Editing a minibinder against a Bradyrhizobium nuclear transport factor 2 family protein

The surface covered by the binder was a largely hydrophobic patch, formed by two helical stretches and neighbouring loops, with polar and charged side chains around its rim. It belonged to a nuclear transport factor 2 family protein from Bradyrhizobium.

Target sequence: MTELPNLHPAAAASLEKWHAMIAGKDLGDLPSITHPEVVFHMPTAINPYHGIEPLVLTMSNAVQIFEEFSYHRQAATADGRNVVLEFSAKVGGKMAKGVDFIRFDGAGKIVELEVMMRPLSGAQALATEMAKRISGALPAESEVK

Starting binder, 65 residues in three helices: SKDPTAEEVLALFDEAKAATRENGLDTSDLDEAERKFRKSKGSPTTRRRYGILLGFIISVMRAAQ

The binder's third helix lay across the patch, while its second helix and the turn before it ran along the target from Q124 to S135. All structures and binding effects here are model predictions, not experimental findings. Edited positions always belong to the binder, and each step was compared with the baseline, meaning the best design up to then.

Step 1. The edits were D to A at position 29 and G to A at position 42. D29 lay against target A131 and K132, while G42, in a loop, only grazed target E143. On the matter of this pair, predicted binding improved, and both edits entered the baseline. A29 kept the same neighbours, and A42 made no lasting contact. Alanine favors helices and is easier to bury than aspartate, which may have helped, though neither edit was tried alone.

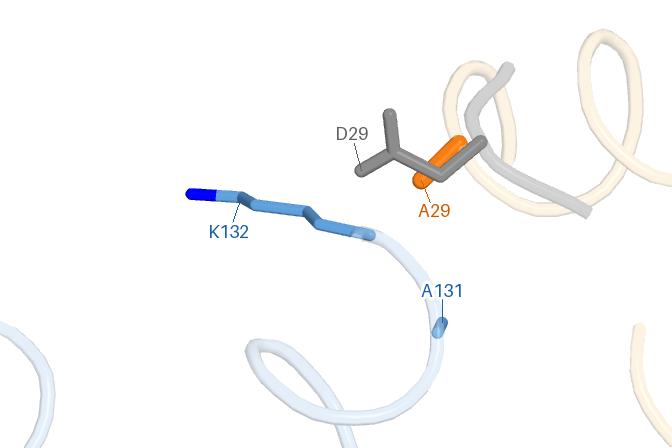
D to A at position 29 beside target A131 and K132, with the old side chain gray, the new one orange and target residues blue. In every panel, a dashed line is a polar contact in that particular model; the description keeps to bonds found in a majority of the models.

Step 2. Next came N to Q at position 23 and A to L at position 33. N23 hydrogen-bonded to target Q124, and A33 brushed target I134 and S135. Set against the baseline, the variant was far inferior in predicted binding and was dropped. Q23 lost the hydrogen bond. L33 reached target I134, but binder Y50 and L54 lost it, and binder I57 left target M130. The leucine may have wedged the third helix away.

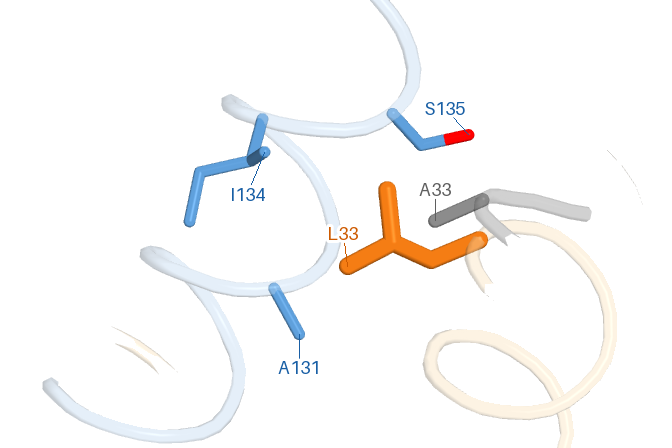
A to L at position 33, with target A131, I134 and S135.

Step 3. The single edit was F to Y at position 56, where the ring sat among target M42, L126, A127 and M130. With tyrosine, the binder was expected to bind much less tightly, so F56 stayed. Y56 kept those neighbours and added a backbone hydrogen bond with target Y49, but binder V60 lost its bond with target T44 and its contact with target A123. This greasy pocket probably had little tolerance for the extra hydroxyl.

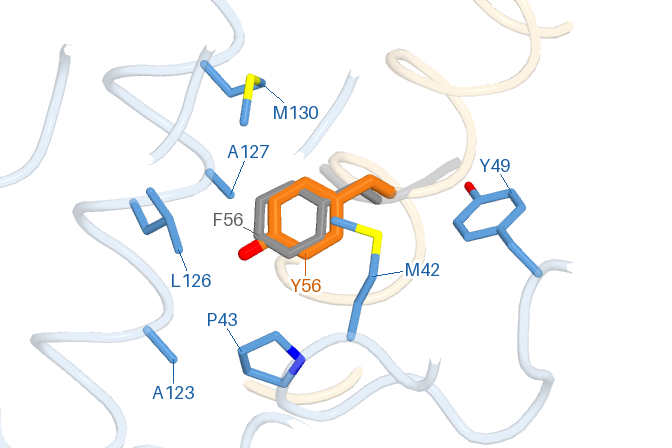
F to Y at position 56, with target M42, Y49, L126, A127 and M130.

Step 4. This step paired K to D at position 39 with T to G at position 46. K39 skimmed target V144, and T46 skimmed target L138 and P139. Predicted binding was essentially unaffected, and the baseline stood. D39 had no regular partner, and G46 just reached target E141. Binder R49 lost its salt bridge to target E53 while binder L53 gained target T58, so small gains and losses may have cancelled.

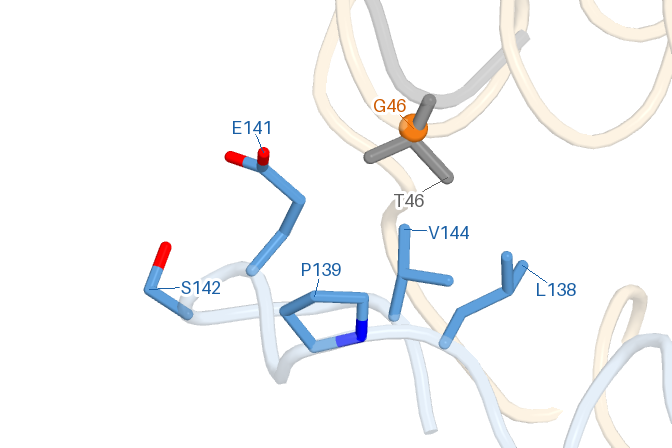
T to G at position 46, with target L138, P139 and E141.

Step 5. The edit was K to P at position 2, a residue with no regular target contact. In modelled binding the variant was indistinguishable from the baseline, and it was not kept. P2 also stayed off the target, so the floppy start of the chain probably mattered little.

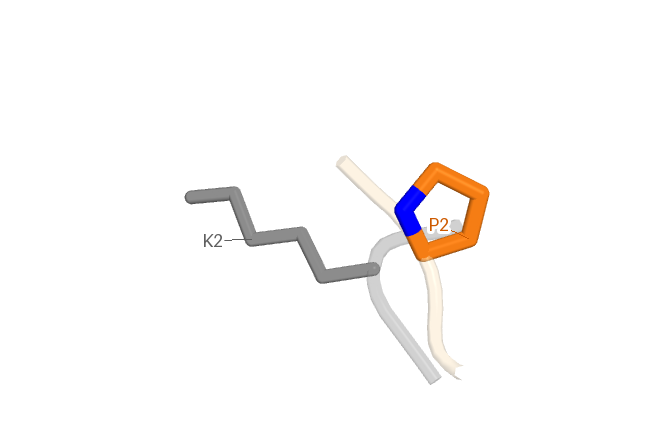
K to P at position 2, with no target residue near enough to draw.

Step 6. The edits were L to F at position 25 and S to K at position 28. L25 rested on target Q124 from a loop, and S28 was clear of the target. With these, the binder was expected to bind more tightly, and both were carried forward. F25 spanned target Q124 and T128, while K28 still had no partner. The broad ring covering more of the target helix was the likelier cause, although lysine could have steadied the binder's own helix.

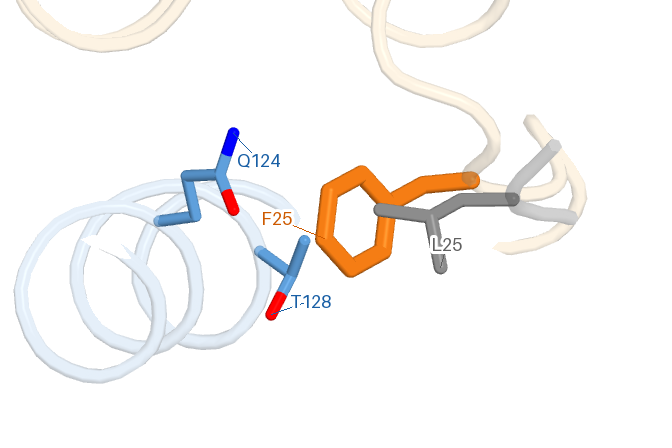
L to F at position 25, with target Q124 and T128.

Step 7. Here the edits were N to I at position 23 and G to Y at position 55. In this baseline N23 only brushed target Q124, and G55 was in faint contact with target Y49. Predicted binding suffered, and both were discarded. I23 leaned on target Q124 and Y55 on target M42, A45 and Y49, but binder F25 lost target T128. The added bulk may have shifted the binder enough to outweigh the new contacts.

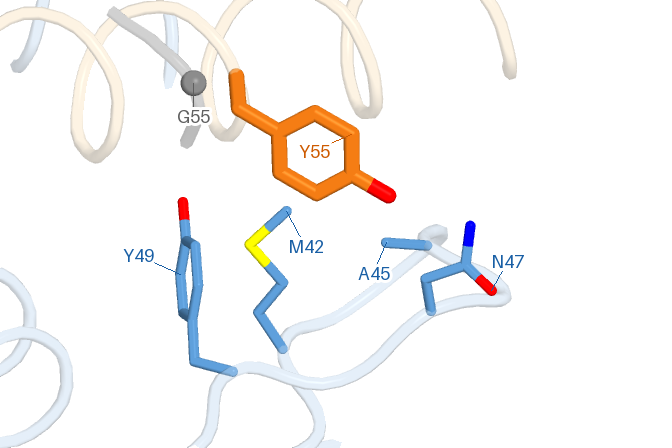
G to Y at position 55, with target M42, A45, N47 and Y49.

Step 8. This step combined G to V at position 55 with F to Y at position 56. G55 grazed target Y49. F56 contacted target M42, T58, L126 and M130, and made a backbone hydrogen bond with target Y49. Against the baseline, computed binding was far inferior, and nothing was kept. The pose shifted, leaving V55 without a partner and Y56 against target Y49, T58 and I134, hydrogen-bonded to T58. Binder V60 again lost its bond with target T44. Tyrosine had been costly by itself in step 3, so valine's share was unclear.

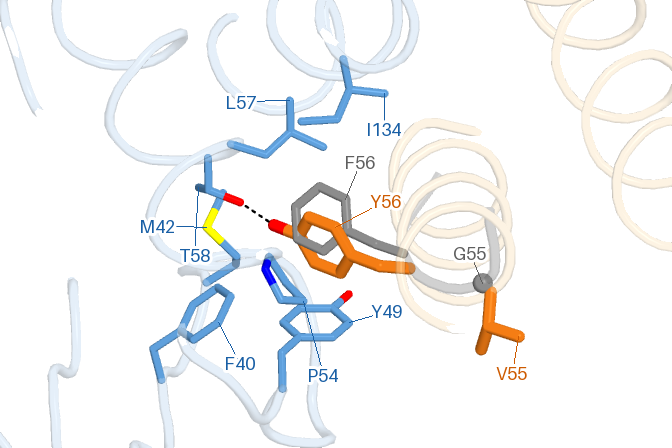
G to V at position 55 and F to Y at position 56, with the old binder overlaid on the new pose near target M42, Y49, T58 and I134.

Step 9. The edits were L to T at position 53 and I to Y at position 57. L53 sat on target L57, M130 and I134, and I57 on target M130, A131 and I134. The binder was expected to bind far less tightly, and the pair was rejected. It could not be placed reliably, so no new contacts could be read. Putting a small polar residue and a bulky one into the hydrophobic centre plausibly spoiled the fit.

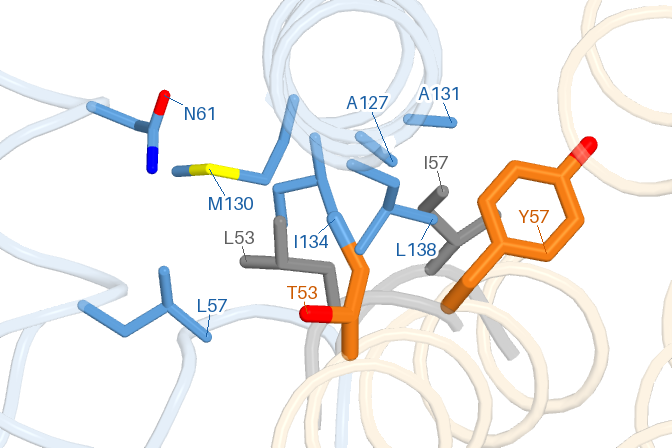
L to T at position 53 and I to Y at position 57, with target L57, M130, A131 and I134.

Step 10. The lone edit was Y to V at position 50, where the tyrosine touched target I134. Predicted binding improved, and valine joined the baseline. V50 contacted both target I134 and L138, and binder F37 now reached L138 too. Binder I57 traded target I134 for A127. The compact side chain apparently let these aliphatic target residues nestle between the binder's second and third helices.

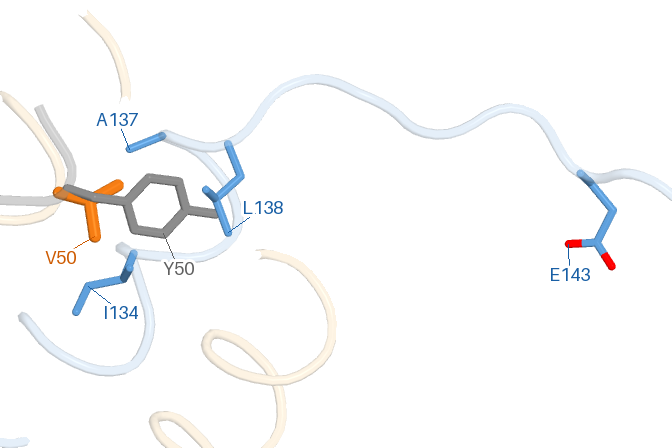
Y to V at position 50, with target I134, A137 and L138.

Step 11. Next were E to Q at position 32 and A to L at position 64. E32 lightly touched target S135, and A64 rested on target L120. The variant's predicted binding was about level with the baseline, which was retained. Q32 remained marginal, and L64 left target L120 and merely skimmed target T44. The larger side chain seemed to find nothing useful to fill.

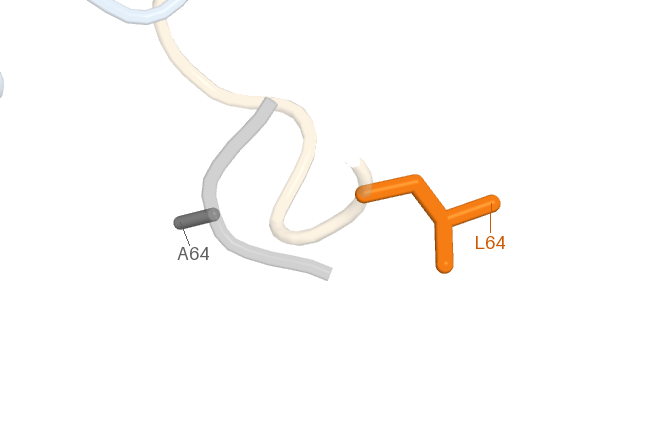
A to L at position 64, with the old binder overlaid on the new pose and no target residue near enough to draw.

Step 12. The edits were F to Y at position 37 and V to K at position 60. F37 met target L138, and V60 lay on target A123 and A127. With this pair, the binder was expected to bind much more weakly, and neither was kept. Y37 still met target L138, while K60 extended among target A123, L126 and A127. Burying a charge with no acidic partner was the likelier problem, though the edits were not separated.

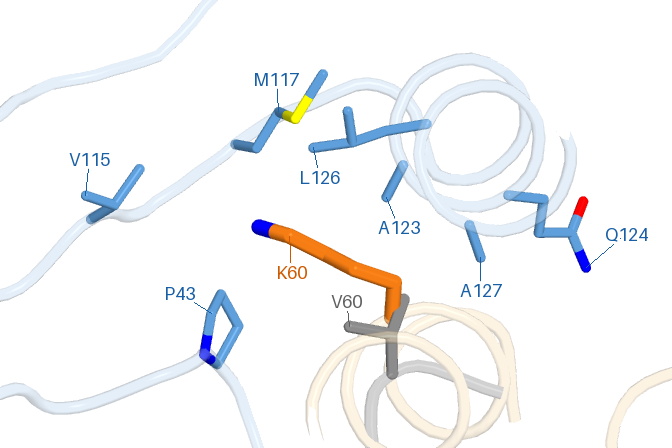
V to K at position 60, with target P43, A123, L126 and A127.

Step 13. This step joined A to M at position 29 with R to H at position 48. A29 touched target A131 and K132, and R48 formed a salt bridge with target E53. Predicted binding suffered, so the baseline held. M29 found no new partners. H48 made only a hydrogen bond to target E53, and binder R49 lost its salt bridge there as well. Losing that charge pairing could explain the drop, as could crowding by methionine.

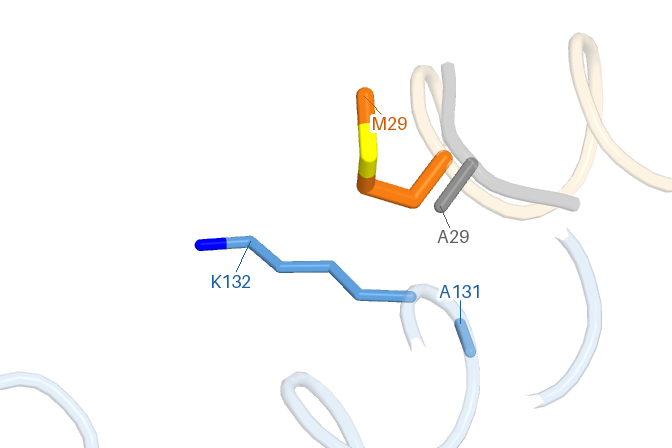
A to M at position 29, with target A131 and K132.

Step 14. The edits were F to Q at position 56 and A to P at position 63. F56 occupied the pocket lined by target M42, T58, L126 and M130, and A63 touched target T44. Compared with the baseline, modelled binding was inferior, and both were dropped. Q56 hydrogen-bonded to target T58 but lost target L126 and M130. P63 kept target T44 and gained a backbone-to-backbone hydrogen bond with target I46. Those bonds perhaps could not repay a polar group in the pocket or a proline in the helix.

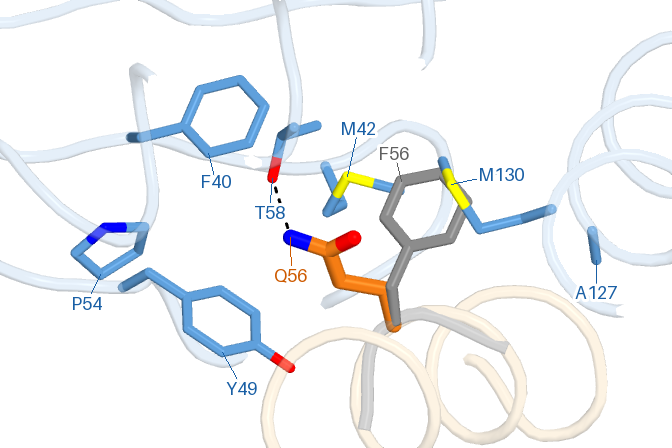
F to Q at position 56, with target M42, Y49, T58 and M130.

Step 15. Here the edits were A to L at position 19 and F to L at position 56. A19 was away from the target, and F56 sat in the same pocket. The binder was expected to bind more tightly, and both edits entered the baseline. L19 had no target partner, and L56 retained only target M42, so the contacts did not explain the gain. Leucine may have suited the pocket by being nonpolar and less bulky, or L19 may have firmed up the binder's fold.

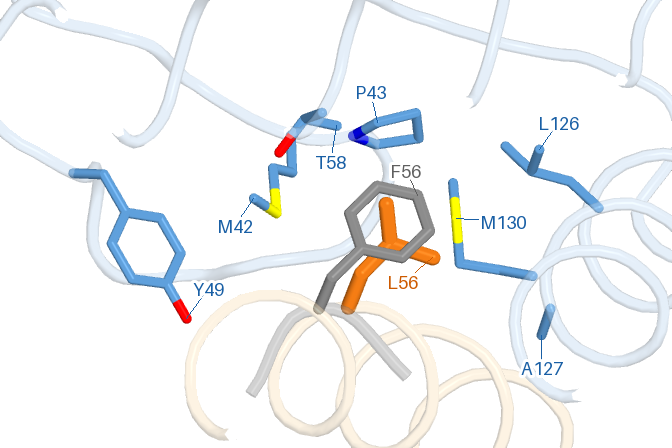
F to L at position 56, with target M42, T58, L126 and M130.

Step 16. The edits were R to K at position 48 and A to Y at position 64. R48 was salt-bridged to target E53, and A64 lay against target L120 and Q124. On this pair, predicted binding suffered, and the baseline stayed. K48 preserved the salt bridge, while Y64 touched target T44 and L120 but lost Q124. The ring may have fitted poorly where leucine had been tolerated, or lysine may have been a weaker partner than arginine.

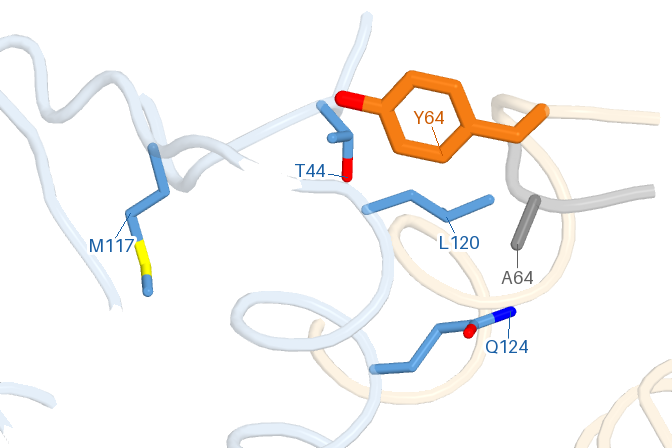
A to Y at position 64, with target T44, L120 and Q124.

Step 17. The edit was T to E at position 46, where threonine rested on target L138. Predicted binding could not be told apart from the baseline's, and T46 stayed. E46 touched target P139 instead. Together with the glycine in step 4, this suggested a tolerant rim position.

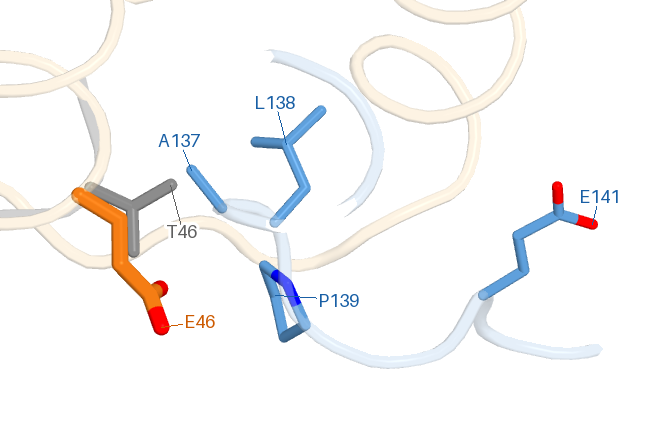
T to E at position 46, with target L138, P139 and E141.

The best design overall was the one from step 15. It carried L19, F25, K28, A29, A42, V50 and L56, and it was predicted to bind far better than the starting binder, with a confidently modelled interface.

Final binder: SKDPTAEEVLALFDEAKALTRENGFDTKALDEAERKFRKSKASPTTRRRVGILLGLIISVMRAAQ

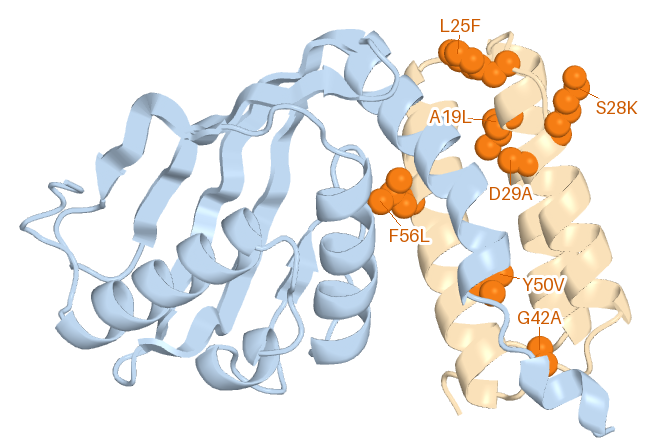
The final complex, with the target pale blue, the binder pale orange and side chains that differ from the start as orange spheres.

The predictions favored a third helix with a modestly sized aliphatic face. Binder V50, I52, L53, L54, L56, I57 and V60 covered the hydrophobic patch from target M42, Y49 and L57 across to A127, M130, I134 and L138. Valine at 50 was the only gain traced to a single edit. Position 56 did best as a nonpolar residue, with leucine in the best design and tyrosine strongly disfavored.

Around that centre, the favored design placed F25 over target Q124 and T128, F37 on target L138, and small alanines at 29, 33 and 64. Its polar anchors were N23 to target Q124, K36 to the backbone of target S135 and L138, S59 and the V60 backbone to target T44, and R48 and R49 to target E53. Positions 2 and 46 appeared forgiving.

Going mostly by paired edits, the predictions argued against polar or charged side chains at 53, 56 and 60, added bulk at 33, 55 and 57, and replacing R48. Extra contacts or hydrogen bonds were no guarantee of better predicted binding, especially when they displaced existing ones.